Biochemist: The target is a DUF4276 family protein, or possibly one domain of it: MVKSIIYLEGGGDSKELRSRCREGFRKLLERNGFKDKMPRFVACGGRNTAFSDFKVAHEQKIYTFVALWVDSEEPLEDIHKTWEHVQKRDGWEKPHNSIDEQLLFMTTCMETLIAADRETLQQVFKPLQESALPSLYNLEKQPRHELYQKLKKATQGCAAPYEKGKISFEVLGKLNAETLQQHLPSVARTWHILQQKL

The starting minibinder is: MSEREEIEEIAEKFADVVIDFFKRNPDKGELTLDNALTVLKGLFKNIFGVGLDPGDPPDDEDPMETWRLFMHAVRRLRERVEEENRR

The two are predicted to dock like this:
Amino acid sequence: MVKSIIYLEGGGDSKELRSRCREGFRKLLERNGFKDKMPRFVACGGRNTAFSDFKVAHEQKIYTFVALWVDSEEPLEDIHKTWEHVQKRDGWEKPHNSIDEQLLFMTTCMETLIAADRETLQQVFKPLQESALPSLYNLEKQPRHELYQKLKKATQGCAAPYEKGKISFEVLGKLNAETLQQHLPSVARTWHILQQKL
Amino acid sequence: MSEREEIEEIAEKFADVVIDFFKRNPDKGELTLDNALTVLKGLFKNIFGVGLDPGDPPDDEDPMETWRLFMHAVRRLRERVEEENRR
């Protein structure tokens, strides 16, 4: 029996991309301390579908831990007041009996995580134009659209430049969580929660 | 219609089928959540060829979409069983 389940924004309408999304997050956790206590991941495509599926699982009350992991889309005012953020941003009402620790963010998006691990980027994308990468200072405050454009520019000289989809999920699965936690308060929060709940 | 709305609509239909089964077959058992869930699992096995359980999410993408639909149907079925027994 699976003790924990995490619902993901990702994979769009494609079964293949949803599978790659699950694989990326699975590898991310396996490589970074969770190999023997992995949750089940469900890739839901859009964020509203992920929230709906999360609520269904939450209401069953048969899992030891149920979480929703999505982009914050915008910087957070308080990384610990997660349902408040999505109520303001997405109009999502906090589910009955839920807690903030059940909502996990990539702040502001998955590209923020990818941009934070420069060593992994150098290993995956050769050559890498490092001068095009965003500053690591206050990376969670940078607009998500700018991050994507910077990753494209930094990798445009490679045989396989950065793009959303299969490449982004492949890179996600190679990231070093200690590095991410150093630069990204939302990842530090997420790792602390997962270490306590999984 | 969004994917979410489509899933919820189909889930409602599965719940309707199970409730109707017990109304048309009172000799097949009481309308309890356990009995209704057993019938729902049988229905999904018959239609989709997969055995599903709320506590066992699949590890493979092929049955995952069916399992997500199944979970929505379980939620609706619970609500309908509670509603029917309140009468």

Structural biologist: Every structure and binding effect we discuss is computed, not measured.

Biochemist: The first step is p.Asp59Glu, at a binder loop residue that salt-bridges to target Arg40. Is the prediction a stronger binder or a weaker one?

Structural biologist: A weaker one. Glu59 holds no steady contact and the binder docks differently. The charge is unchanged, so side-chain length probably matters. The starting design remains the template, our best so far.

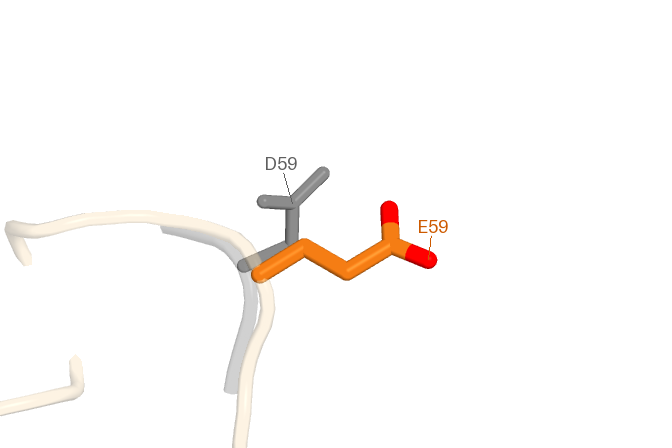
Binder p.Asp59Glu with no target residue in range; close-ups show old side chains gray, new ones orange and target residues blue. Throughout, dashed lines are the polar contacts of just the one model drawn; the discussion ignores those that don't recur across predictions.

Biochemist: Binder Ile7, in helix 1, has no steady target contact. I claim p.Ile7Leu is predicted to bind about as well as the template. True or false?

Structural biologist: False; far worse. Leu7 makes no steady contact either, but binder Glu8 loses its hydrogen bond to target Ser52. Perhaps the different branching disturbs the helix's packing.

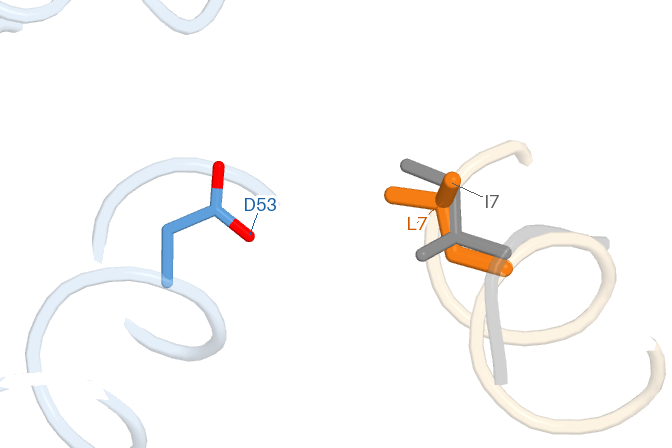
Binder p.Ile7Leu beside target Asp53.

Biochemist: Say we introduce p.Gly55Asp, where the binder's loop grazes target Met1, Val2 and Ile62. Predicted gain, loss or no real change?

Structural biologist: A large loss. Asp55 only brushes target Val2, Ile62 and Tyr63, and binder Glu61 stops packing against target Arg18. A carboxylate probably suits that hydrophobic patch poorly.

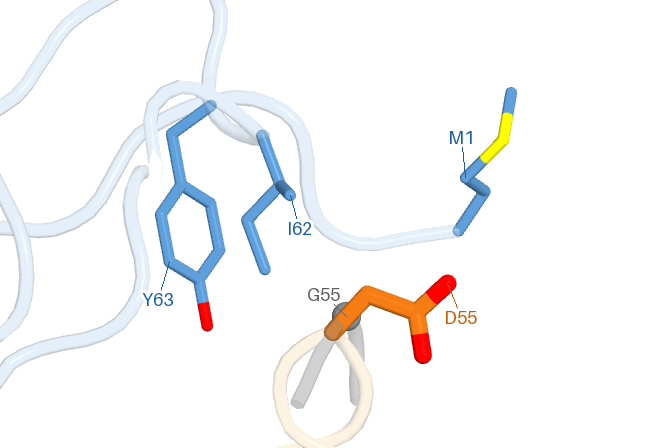
Binder p.Gly55Asp with target Met1, Ile62 and Tyr63.

Biochemist: Next door, binder Asp56 has no lasting target partner. Is p.Asp56Asn modelled as stronger or weaker?

Structural biologist: Stronger, and it becomes the template. Asn56 hydrogen-bonds to target Arg40, and binder Glu65 gains a salt bridge to target Lys15, though binder Pro57 and Trp67 leave target Ile5. Removing a charge may help this acidic loop settle.

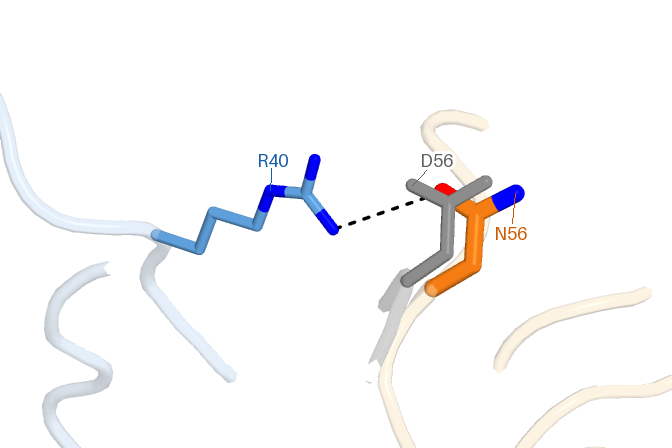
Binder p.Asp56Asn with target Arg40.

Biochemist: Now p.Arg4Lys + p.Glu61Ile + p.Asp62Met + p.Met71Arg. Binder Arg4 rests on target Ser52. In helix 3, Glu61 contacts target Lys15, Arg18, Ser19 and Arg22, Asp62 pairs with target Lys15, and Met71 skims target Val56, Ala57 and Gln60. Is predicted binding about equal?

Structural biologist: No, far worse, and no reliable binding arrangement emerges. Removing two salt bridges to a basic helix is a plausible cause, but the substitutions can't be separated.

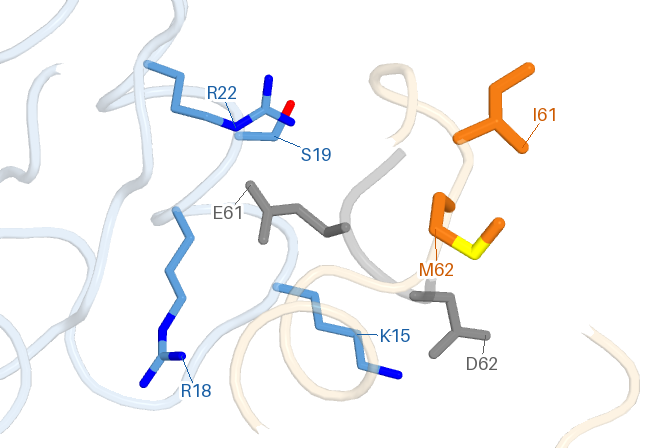
Binder p.Glu61Ile + p.Asp62Met overlaid on the template's pose, with target Lys15, Arg18, Ser19 and Arg22.

Biochemist: Suppose we make only p.Arg4Ala, at that residue lying against target Ser52. What change is expected?

Structural biologist: A gain, so it joins p.Asp56Asn in the template. Ala4 just grazes target Asn48, Thr49 and Ser52. Binder Pro57 and Trp67 return to target Ile5, while Glu65 loses its salt bridge. A small, helix-favoring residue may let the binder seat better.

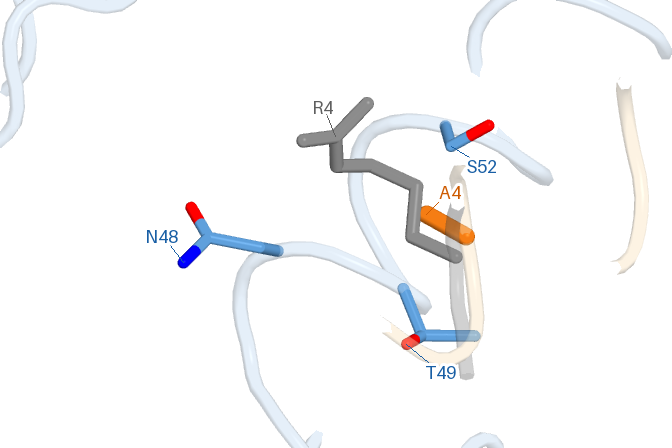
Binder p.Arg4Ala with target Asn48, Thr49 and Ser52.

Biochemist: Binder Arg75, in helix 3, lies on target Val56 and salt-bridges to target Glu59. Does p.Arg75Tyr predict stronger or weaker binding?

Structural biologist: Much weaker. Tyr75 packs against both, without the salt bridge. In the binder's loop, Gly55 loses a backbone hydrogen bond to target Val2, and Pro57 stops packing on target Ile5 and Arg40. Those distant losses may be the real cost.

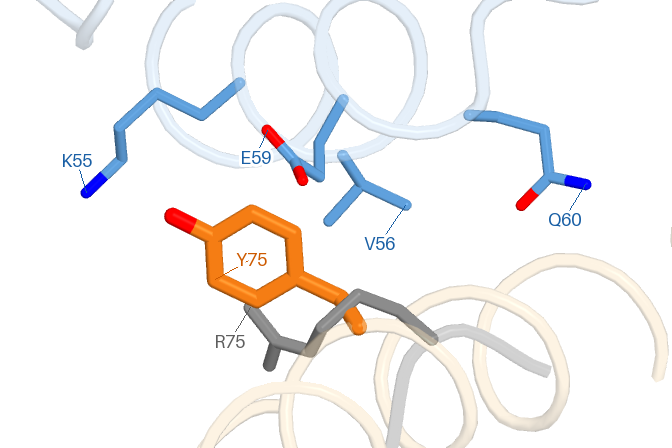
Binder p.Arg75Tyr with target Lys55, Val56, Glu59 and Gln60.

Biochemist: Take p.Pro54Leu + p.Pro57Gln + p.Glu61Asn + p.Arg78Thr. Binder Pro54 and Pro57 make backbone hydrogen bonds to target Tyr63 and Arg40, respectively, and Pro57 also nestles among target Val2, Ile5 and Tyr63. Binder Glu61 pairs with target Arg22, and Arg78 hydrogen-bonds to target Gln60. True or false: predicted binding stays level?

Structural biologist: False; it falls sharply and the pose changes. Of the four, only Asn61 holds on, at target Arg22 and Arg26. Losing two prolines may loosen the loop, though no substitution is isolated.

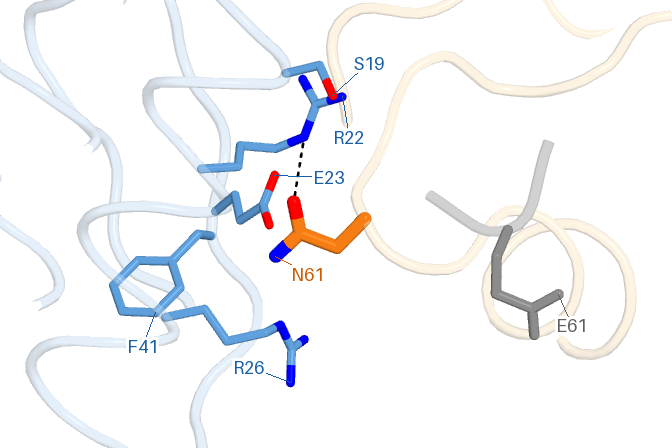
Binder p.Glu61Asn, designs overlaid, with target Ser19, Arg22, Glu23, Arg26 and Phe41.

Biochemist: Say we put in p.Met64Lys, where the binder's helix 3 covers target Val42. Computed gain, loss or neither?

Structural biologist: A large loss, with no trustworthy pose. Lysine probably fails because it brings positive charge to a hydrophobic strand residue beside a basic helix.

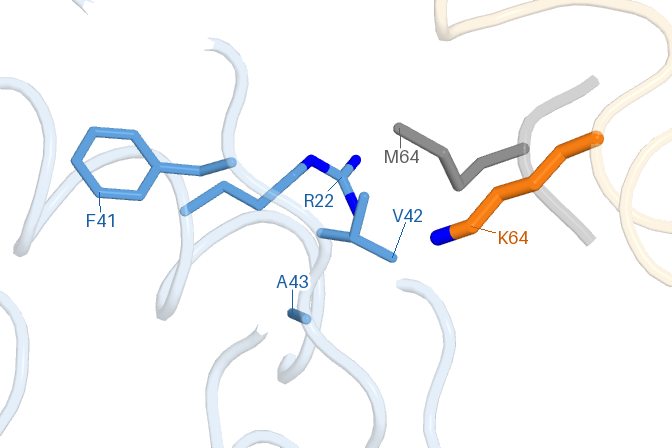
Binder p.Met64Lys with target Arg22, Phe41, Val42 and Ala43.

Biochemist: Next is p.Gly55Ala + p.Asp59Glu + p.Pro63Val + p.Arg68Ile. Binder Gly55 bonds to target Val2's backbone, Asp59 pairs with target Arg40, and Pro63 has no steady partner. Binder Arg68 lies on target Val42 and salt-bridges to target Asp53, despite target Arg18's like charge nearby. Stronger or weaker in the model?

Structural biologist: Far weaker. The binder repositions and none of the four keeps a steady contact. Two salt bridges disappear, which may explain it, but blame can't be apportioned.

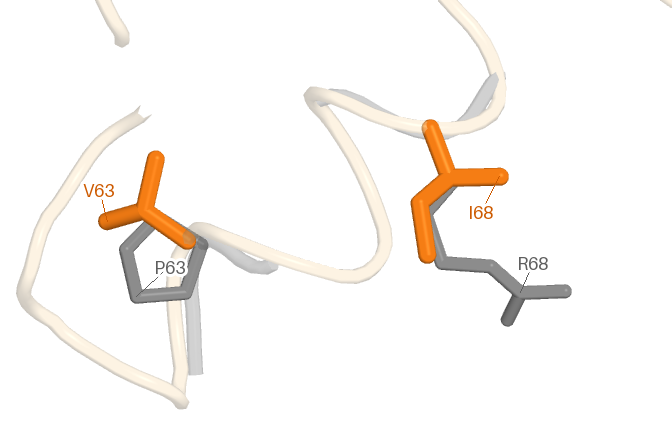
Binder p.Arg68Ile + p.Pro63Val, designs overlaid, with no target residue in range.

Biochemist: Consider p.Ala4Pro + p.Ile7Leu + p.Asp59Glu + p.Arg75His. Binder Ala4 and Ile7 lightly touch the target around Thr49, while Asp59 and Arg75 pair with target Arg40 and Glu59. I claim predicted binding is unchanged.

Structural biologist: False; it is far worse. All four lack stable contacts, and binder Glu3, Pro58 and Met71 lose interactions with target Arg18, Arg40 and Gln60, respectively. Two of these substitutions already hurt alone, and proline may strain helix 1.

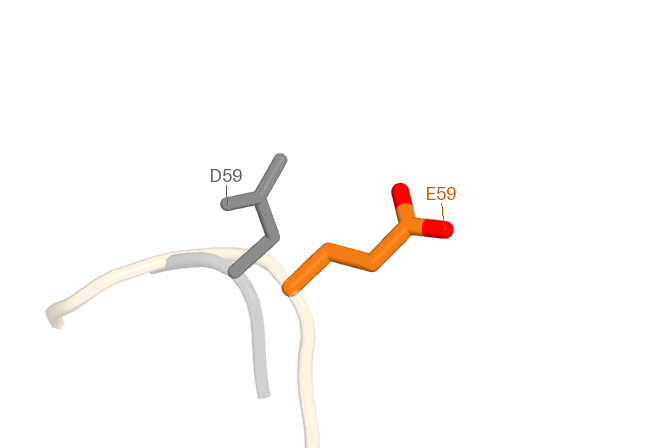
Binder p.Asp59Glu, designs overlaid, with no target residue nearby.

Biochemist: Say p.Asp59Glu goes alone into the present template, where Asp59 still pairs with target Arg40. Predicted gain or loss?

Structural biologist: A large loss. Again the glutamate finds no lasting partner and the pose shifts, reinforcing the inference that this bridge needs aspartate's shorter reach.

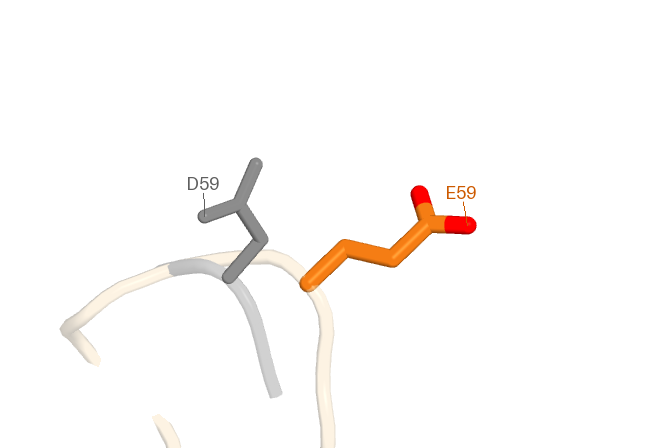
Binder p.Asp59Glu overlaid on the template, with no target residue close enough to draw.

Biochemist: Binder Glu3, in helix 1, salt-bridges to target Arg18 and rests on target Thr49, though near the like-charged target Asp13. Is p.Glu3Val expected to be stronger or weaker?

Structural biologist: Weaker. Val3 holds no contact and the binder sits differently. The salt bridge seems to be worth more than any repulsion costs.

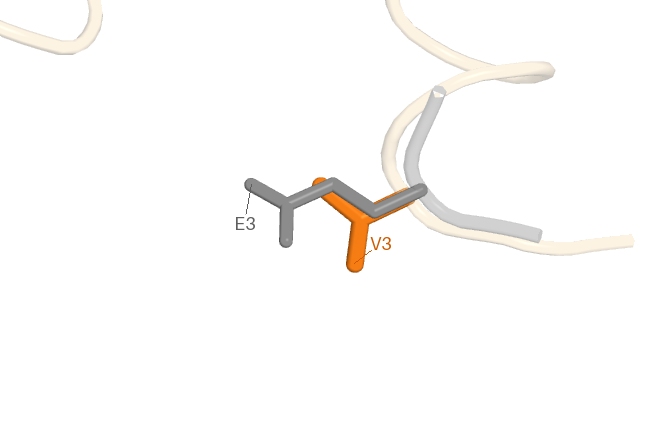
Binder p.Glu3Val, designs overlaid, with no target residue in range.

Biochemist: Binder Glu61 packs against target Lys15 and Arg18 and pairs with target Arg22. True or false: p.Glu61Arg matches the template's predicted binding?

Structural biologist: False; it is much worse. The pose changes and Arg61 merely grazes target Arg22. That basic cluster probably repels it.

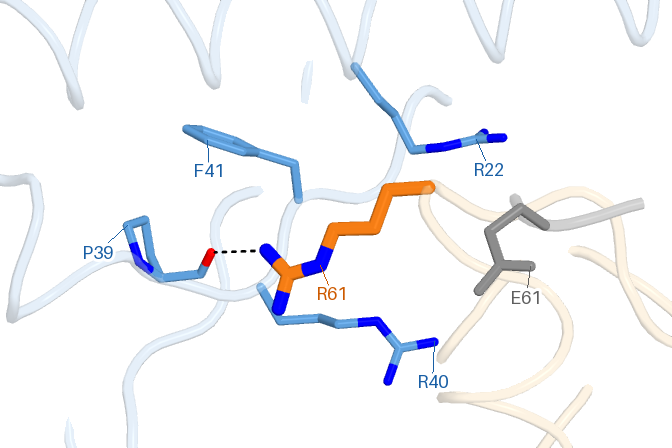
Binder p.Glu61Arg, designs overlaid, with target Arg22, Pro39, Arg40 and Phe41.

Biochemist: Suppose we make p.Arg75Lys, at the binder arginine touching target Val56 and Glu59. Gain, loss or no real change in the prediction?

Structural biologist: No real change, so the template keeps arginine. Lys75 packs against both residues without a salt bridge, suggesting that this bridge is dispensable.

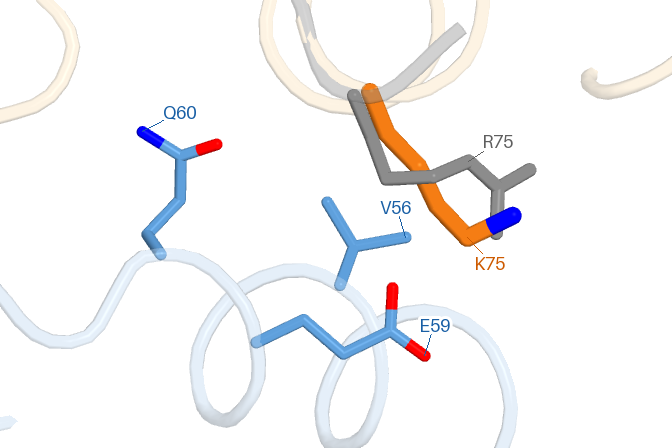
Binder p.Arg75Lys with target Val56, Glu59 and Gln60.

Biochemist: Binder His72, in helix 3, sits against target Ser52 and Val56 and hydrogen-bonds to target Asp53. Does p.His72Gln come out stronger or weaker?

Structural biologist: Far weaker, by prediction. Gln72 keeps no steady contact and the docking changes. A flexible amide apparently can't replace a ring that both packs and hydrogen-bonds.

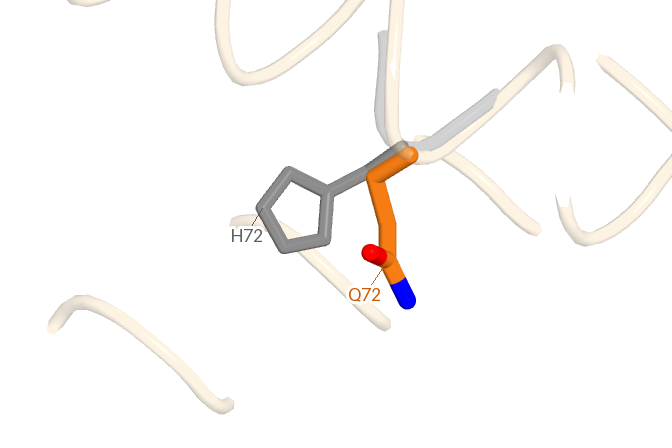
Binder p.His72Gln, designs overlaid, with no target residue in range.

Biochemist: Now p.Gly55Ala + p.Glu61Gln + p.Pro63Val + p.Arg75Tyr. Binder Gly55 bonds to target Val2's backbone, Pro63 has no steady partner, and Glu61 and Arg75 salt-bridge to target Arg22 and Glu59. I claim modelled binding is about equal.

Structural biologist: False; it is better, and all four enter the template. Ala55 packs on target Val2, and Tyr75 on target Val56 and Glu59. Gln61 hydrogen-bonds to target Arg22 and lies along Lys15, Arg18 and Ser19. Val63 has no steady contact, but binder Met64 now reaches target Arg22, and Glu65 contacts target Lys15 and salt-bridges to Arg18. Binder Pro57 leaves target Ile5. Replacing Pro63 might reshape the start of helix 3, but no substitution can take individual credit. Since Tyr75 hurt alone, context evidently matters.

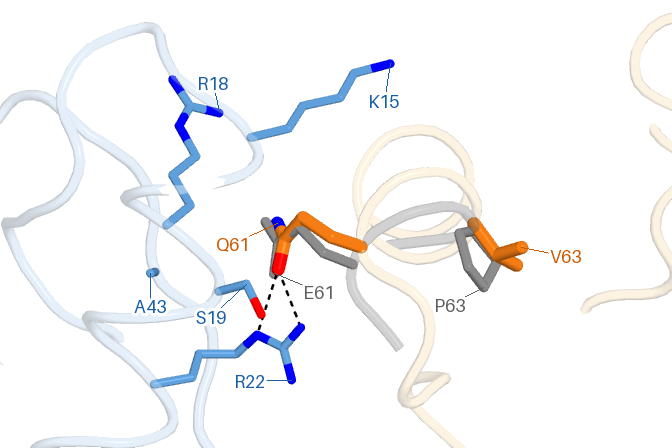
Binder p.Glu61Gln + p.Pro63Val with target Lys15, Arg18, Ser19, Arg22 and Ala43.

Biochemist: Say we add p.Asp59Thr + p.Gln61Val + p.Arg68Ile + p.Arg78His. Binder Asp59 holds target Arg22 and Arg40, Gln61 bonds to target Arg22, Arg68 contacts target Val42, Cys44 and Asp53, and Arg78 bonds to target Gln60. Predicted gain or loss?

Structural biologist: A large loss. The binder shifts and all four positions lose their contacts, probably because several polar anchors go at once.

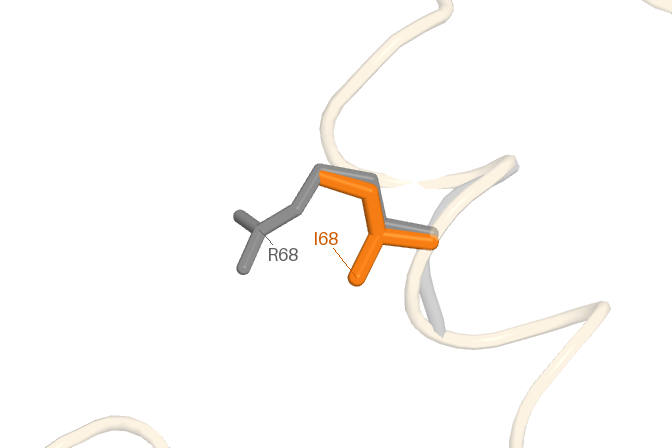
Binder p.Arg68Ile, designs overlaid, with no target residue in range.

Biochemist: Which design is best overall?

Structural biologist: The one carrying p.Arg4Ala + p.Gly55Ala + p.Asp56Asn + p.Glu61Gln + p.Pro63Val + p.Arg75Tyr. It is predicted to bind far better than the start, with a confidently modelled interface: MSEAEEIEEIAEKFADVVIDFFKRNPDKGELTLDNALTVLKGLFKNIFGVGLDPANPPDDQDVMETWRLFMHAVYRLRERVEEENRR

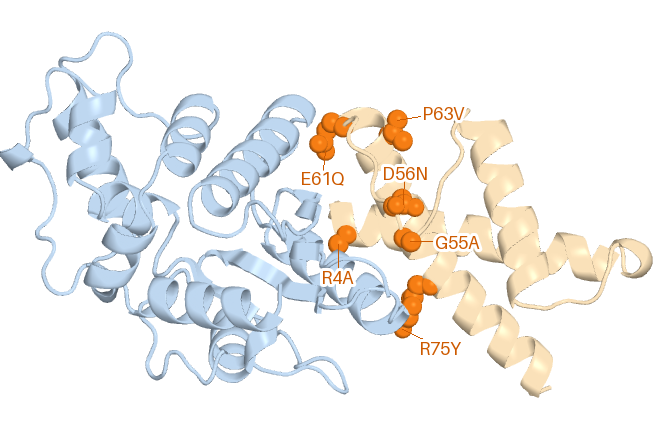
The final complex, target pale blue and binder pale orange, with side chains that differ from the start as orange spheres.

Biochemist: What does this target want from a binder?

Structural biologist: The predictions favor acidic or neutral polar partners for the target's basic Lys15, Arg18, Arg22 and Arg40: binder Glu3, Gln61, Asp62, Glu65 and, specifically, aspartate at 59. They favor hydrophobic cover for the target's strands, with binder Met64 on Val42 and Trp67 on Ile5. Along the target helix from Ser52 to Gln60, they favor binder His72, Arg68 paired with target Asp53, and a position 75 that packs on target Val56, with tyrosine succeeding only in combination.

Elsewhere in the binder, they favor alanine at 4, isoleucine at 7, asparagine at 56 and a small, uncharged residue at 55. Arg68, Arg78 and the loop prolines at 54 and 57 look worth keeping, though they change only in groups. The predictions disfavor positive charge at 61 or 64, aspartate at 55, and even seemingly conservative swaps at 7, 59 and 72.